A phenylalanine set on a helix, with a leucine, an isoleucine and an arginine for neighbors, was the most distinctive residue of the site examined on this bacterial N-acetyltransferase. Loops and arginine-bearing strands lay nearby. The binder was a helical miniprotein of 71 residues.

Target sequence: MASHLDGLPQSQRIKTLHALGAKEQAQLYEAAAEAEPLDLDFFVPPEIGHEREVIHHGRNSQPAFRDFQKRWARPTGRPGQLYGYNETAVRPLIGPGYFVARLTEPEGEDPRGAVVVDYFMVPEGPVPTGWPEVRPNHRGLQRFIYNNSRDYMRRVSDHCSIGIAYRQEKRVMGYFVLCRHETR

Starting binder: NKKEEFVVKKVEEKVKELGLDELLKALLYLLRIYEKMEDRDKVDEEDEELFQLLIMAFFERIEKNIEEKKQ

All structures and binding effects described here were computed, and only experiments could confirm them. Each design was made from the best one so far, called the reference, and compared with it. The first reference was the starting binder, which could not be placed on the target with confidence.

Replacing Phe51 with Tyr, in the binder's third helix, was predicted to make it no better or worse at holding the target. Neither version found a reliable position, so there were no contacts by which to judge the added hydroxyl. Phe51 stayed.

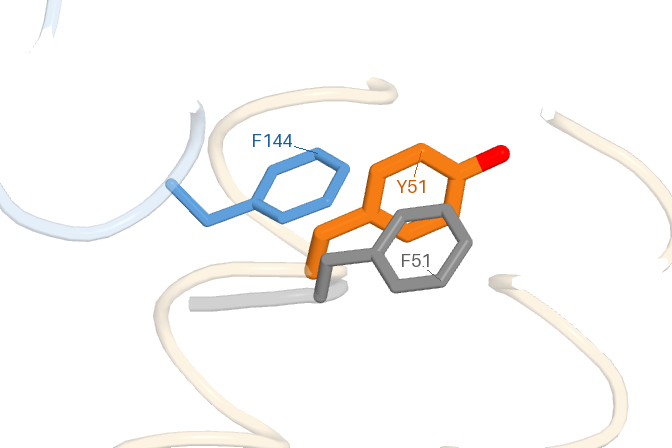
Phe51 to Tyr near target Phe144, with the old side chain gray, the new one orange and target residues blue, as in all the close-ups. Only one of the repeated predictions is pictured each time, with dashes for its possible hydrogen bonds; the text counts only contacts that most of the models share.

In the Gln52 to Arg design, the modelled bond with the target was stronger than in the reference. The binder now took up a defined position, with Arg52 of the third helix lying against target Phe144, Arg167 and Met173. Arginine's long chain and flat guanidinium group can both rest on nonpolar surfaces, which may have mattered more than the positive charge nearby. This design became the reference.

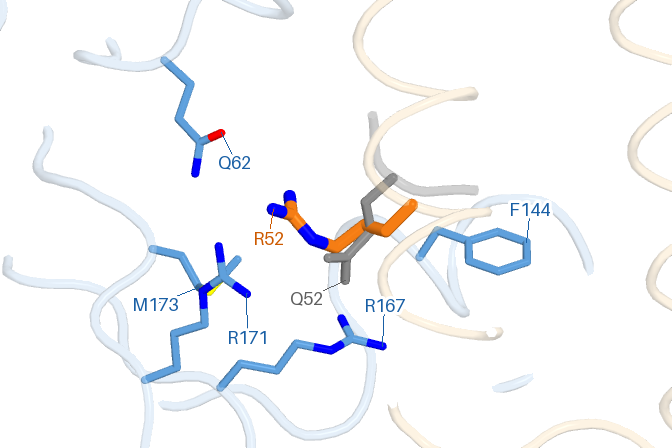
Gln52 to Arg, with target Gln62, Phe144, Arg167, Arg171 and Met173.

After Glu63 to Leu, farther along the same helix, the binder was expected to bind more loosely. Glu63 had formed a hydrogen bond to the backbone of target Phe65, and with leucine the binder's placement became uncertain. A hydrocarbon side chain cannot accept a hydrogen bond, which probably explained the loss. Glu63 was retained.

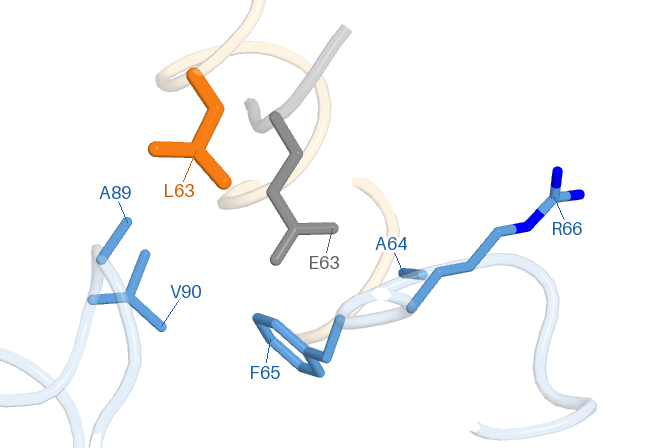
Glu63 to Leu, with target Ala64, Phe65, Arg66, Ala89 and Val90.

In a word, the predicted effect of Leu31 to Glu was neutral. From the binder's second helix, the leucine had touched target Leu141 and Phe144, whereas the glutamate touched Gly140. Giving up two hydrophobic partners might have been costly, but the position perhaps lay near enough to solvent to accommodate a charge. The reference was unchanged.

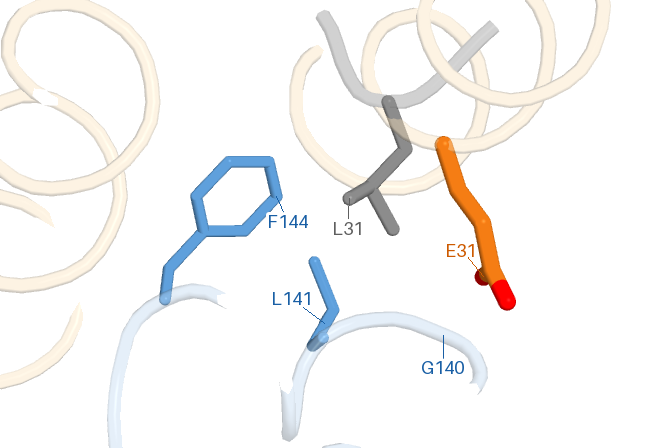
Leu31 to Glu, with target Gly140, Leu141 and Phe144.

According to the prediction, Phe59 to Tyr made the binder worse at holding the target. Phe59, on the third helix, had nestled among target Phe65, Val90, Leu93, Ile94 and Leu141, and the tyrosine version had no dependable placement. These nonpolar surroundings presumably offered neither room nor a partner for a hydroxyl group. The replacement was dropped.

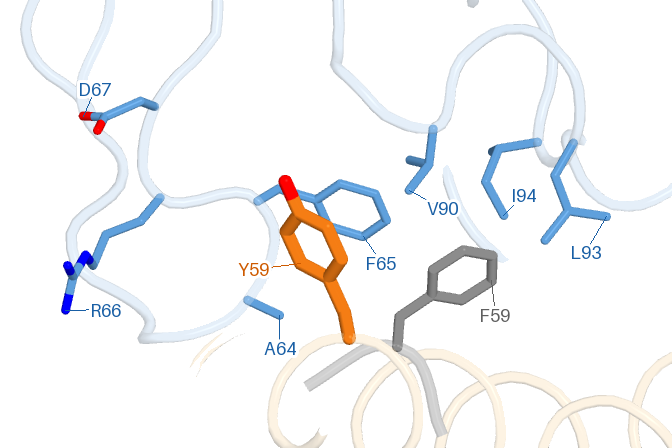
Phe59 to Tyr, with target Ala64, Phe65, Arg66, Asp67, Val90, Leu93 and Ile94.

With Glu63 to Pro, the computed association was weaker than that of the reference. The hydrogen bond to the target's Phe65 backbone disappeared, along with any clear binding position. Proline may also have strained the helix, but the similar result with leucine pointed to the missing carboxylate as a shared cause. Glu63 again stayed.

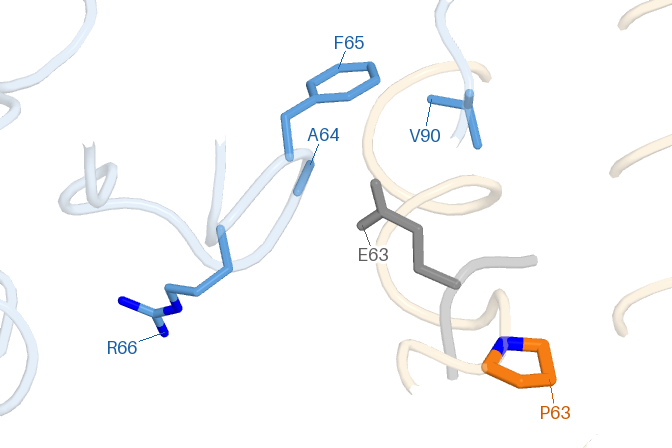
Glu63 to Pro, with target Ala64, Phe65, Arg66 and Val90.

After Met56 to Gln, the model suggested looser binding. The methionine had reached from the third helix to target Gln62, Ala64 and Phe65, while the glutamine design could not be reliably positioned. The two side chains are similar in length, so the likely difficulty was a polar amide, costly to strip of water, meeting a largely nonpolar patch. Met56 was kept.

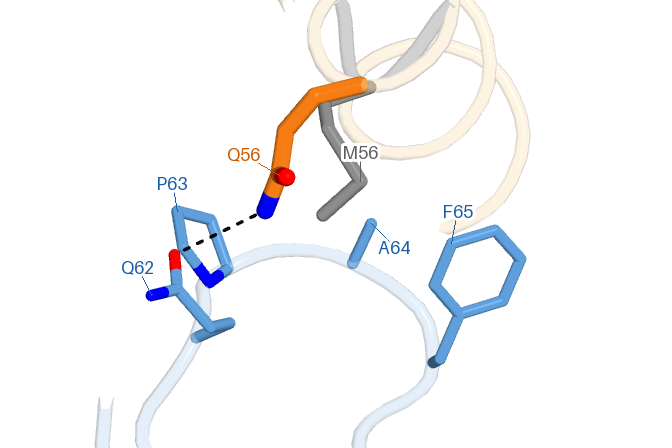
Met56 to Gln, with target Gln62, Pro63, Ala64 and Phe65.

The computed verdict on Phe51 to Ile was neutral. Both side chains rested on target Phe144, suggesting that this contact did not require a second aromatic ring. Binder Tyr34 gained a hydrogen bond to target Arg143, and binder Ile55 reached target Ile145, but without net benefit. The reference stood.

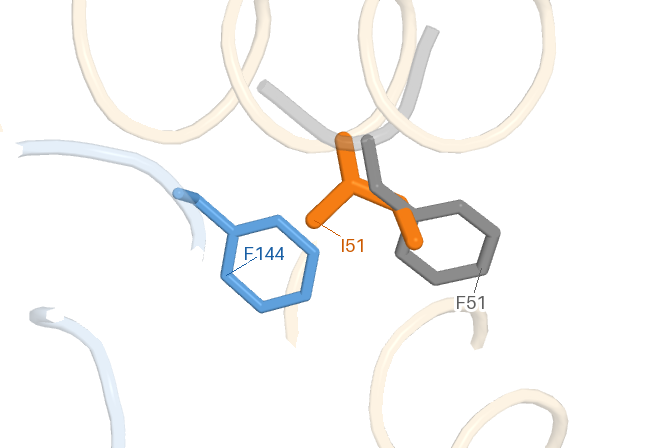
Phe51 to Ile, with target Phe144.

Arg52 to Trp left the binder's predicted hold on the target about the same. Tryptophan kept the contact with Met173 but exchanged Phe144 and Arg167 for target Gln62 and Ile145. Elsewhere, binder Ile55, Phe58 and Ile62 gained contacts, while Met56 and Phe59 lost some. Position 52 therefore seemed to need a large side chain with a flat face more than a charge. Arg52 remained.

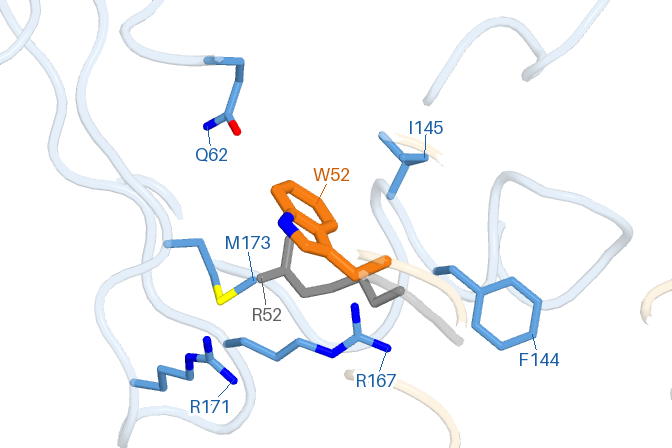
Arg52 to Trp, with target Gln62, Phe144, Ile145, Arg167, Arg171 and Met173.

In the Glu60 to Pro design, the modelled bond was far stronger than in the reference. The glutamate had touched target Pro63, and the proline lay against both Pro63 and Ala64. Binder Leu24 and Ile62 now reached target Leu93. Binder Phe59 left Val90 and Leu93 and gained Ile145, while Met56 lost Ala64. Proline usually disturbs a helix, but here its compact ring, perhaps with a small bend in the third helix, may have let the binder sit more snugly against the loop. This became the reference.

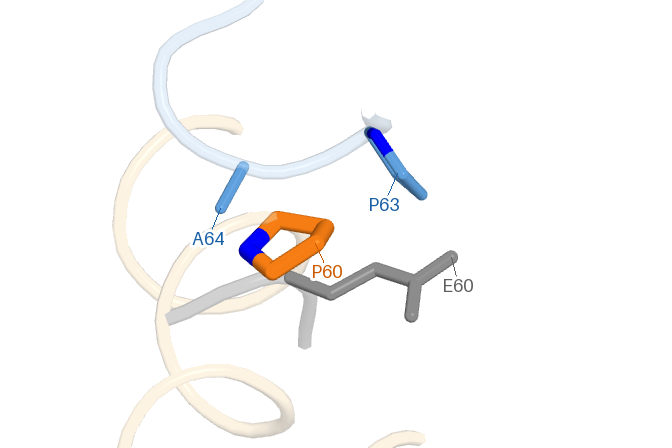
Glu60 to Pro, with target Pro63 and Ala64.

After Leu24 to Glu, in the second helix, the binder was expected to bind much more loosely. Leu24 had met target Leu93, and without it no convincing placement emerged. A carboxylate pressed against a leucine would lose water and gain no partner, so this position was probably less forgiving of charge than position 31. Leu24 was retained.

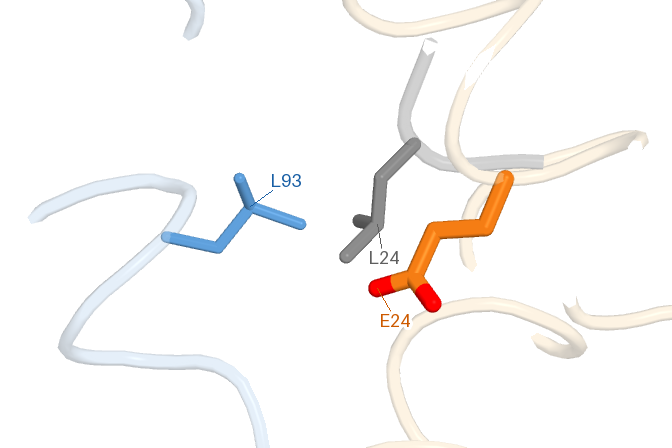
Leu24 to Glu beside target Leu93, with the variant laid onto the earlier design's pose.

Put briefly, the prediction for Tyr34 to Asp was far worse. The tyrosine, also on the second helix, had leaned on target Arg143 and Phe144, and the aspartate design had no settled position. Although a negative charge might seem suited to an arginine, so short a side chain probably could not replace a ring that covered both residues. Tyr34 stayed.

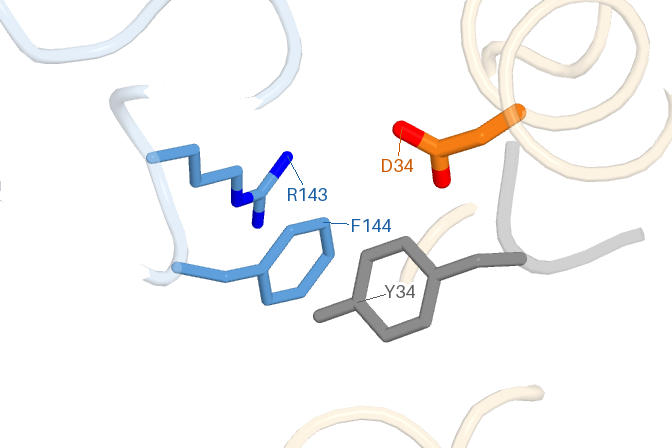
Tyr34 to Asp beside target Arg143 and Phe144, with the variant laid onto the earlier design's pose.

Together, Glu38 to His, Lys42 to Leu and Phe59 to Val were predicted to make the binder better at holding the target. In the second helix, Glu38's salt bridge with target Arg143 gave way to a glancing histidine contact. Position 42, in a binder loop, had no lasting contact in either form. Phe59 had touched target Phe65, Ile94 and Ile145, whereas the smaller valine sat on Ala64 and Phe65. Binder Ile66 also reached target Ala89, while Leu31 lost its packing with Phe144 and Glu63 its packing with Phe65. These contacts did not readily explain the gain, and no single replacement could be credited. All three passed into the new reference.

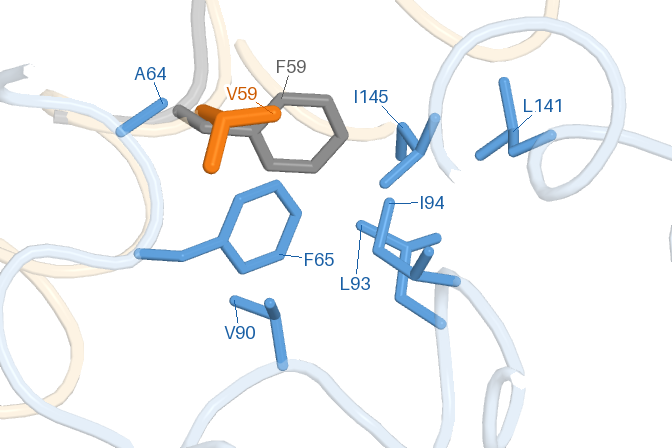
Phe59 to Val, with target Ala64, Phe65, Val90, Leu93, Ile94, Leu141 and Ile145.

With Met56 to Tyr, the computed bond was about as strong as in the reference. Methionine had touched target Phe65 and Ile145, and tyrosine kept both while adding Ala64. Unlike glutamine, it offered a broad nonpolar surface, which plausibly let it stand in for methionine. With no clear gain, it was not adopted.

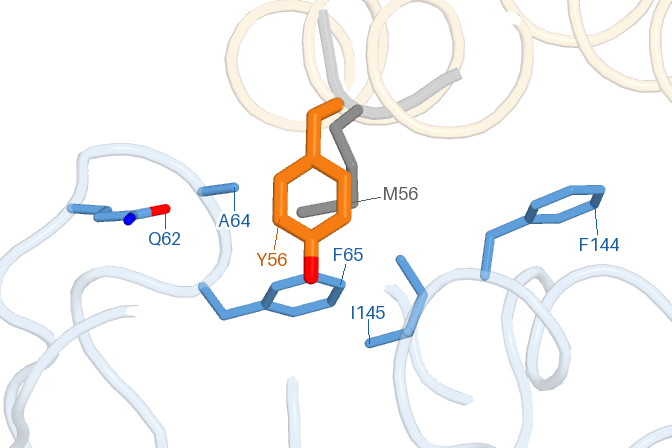
Met56 to Tyr, with target Gln62, Ala64, Phe65, Phe144 and Ile145.

After Phe51 to Met, the binder was predicted to bind more tightly. Methionine rested on target Phe144 as phenylalanine had, but its neighbors shifted. Binder Leu31 and Glu48 came against Phe144 and Leu28 against Leu93, while Tyr34 lost its hydrogen bond and packing with Arg143, and Glu48 its salt bridge to that residue. A flexible, unbranched chain may have let the two helices close around the target's ring in a way that rigid or branched ones had not. This design became the reference.

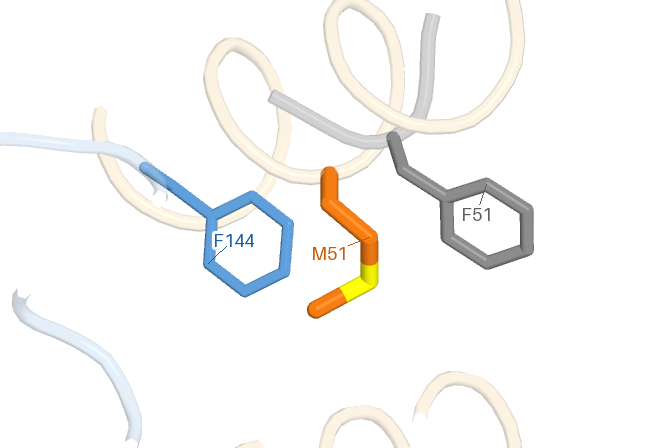
Phe51 to Met, with target Phe144.

Tried on this new reference, Met56 to Tyr again came out neutral in the prediction. Methionine touched target Ala64 and Phe65, and tyrosine added Gln62 and Ile145. Wider contact apparently brought little once the nonpolar patch was covered, and Met56 was kept.

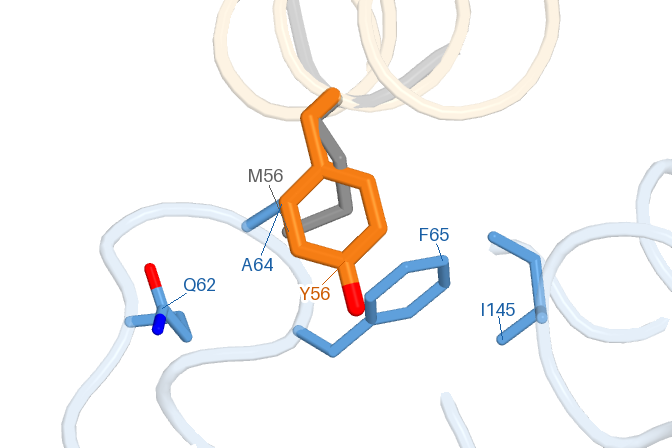
Met56 to Tyr, with target Gln62, Ala64, Phe65 and Ile145.

The best design thus carried Glu38 to His, Lys42 to Leu, Phe51 to Met, Gln52 to Arg, Phe59 to Val and Glu60 to Pro. Its predicted binding was far better than that of the starting binder, and its interface was modelled with confidence.

Final binder: NKKEEFVVKKVEEKVKELGLDELLKALLYLLRIYEKMHDRDLVDEEDEELMRLLIMAFVPRIEKNIEEKKQ

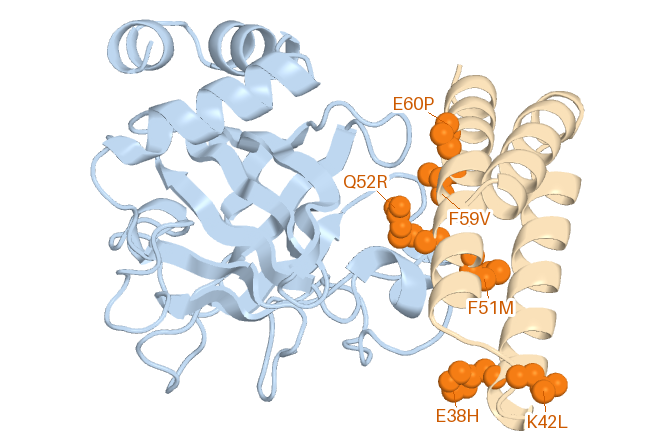
The whole final complex, with the target pale blue, the binder pale orange and side chains that differ from the start shown as orange spheres.

The predictions favored a binder that surrounded target Phe144, chiefly with a large ring at Tyr34, a flexible nonpolar chain at Met51 and a long, flat-ended one at Arg52, supported by Leu31 and Ile55. Binder Leu24 and Leu28 covered target Leu93, and Leu27 met Leu141. The target loop from Pro63 to Phe65 was best served by a sizeable, mostly nonpolar residue at binder position 56, a nonpolar one at 59, proline at 60 and a glutamate at 63 to hydrogen-bond to the loop's backbone. Binder His38 hydrogen-bonded to target Arg143 and Glu49 paired with Arg171, though neither was tested alone, and salt bridges to Arg143 were lost in designs that improved.

The changes to avoid, by the same predictions, were acidic residues at binder positions 24 and 34, a polar amide at 56, tyrosine at 59 and loss of the carboxylate at 63. Overall, the models favored close nonpolar fit anchored by a backbone hydrogen bond, and extra contacts alone did not guarantee a gain.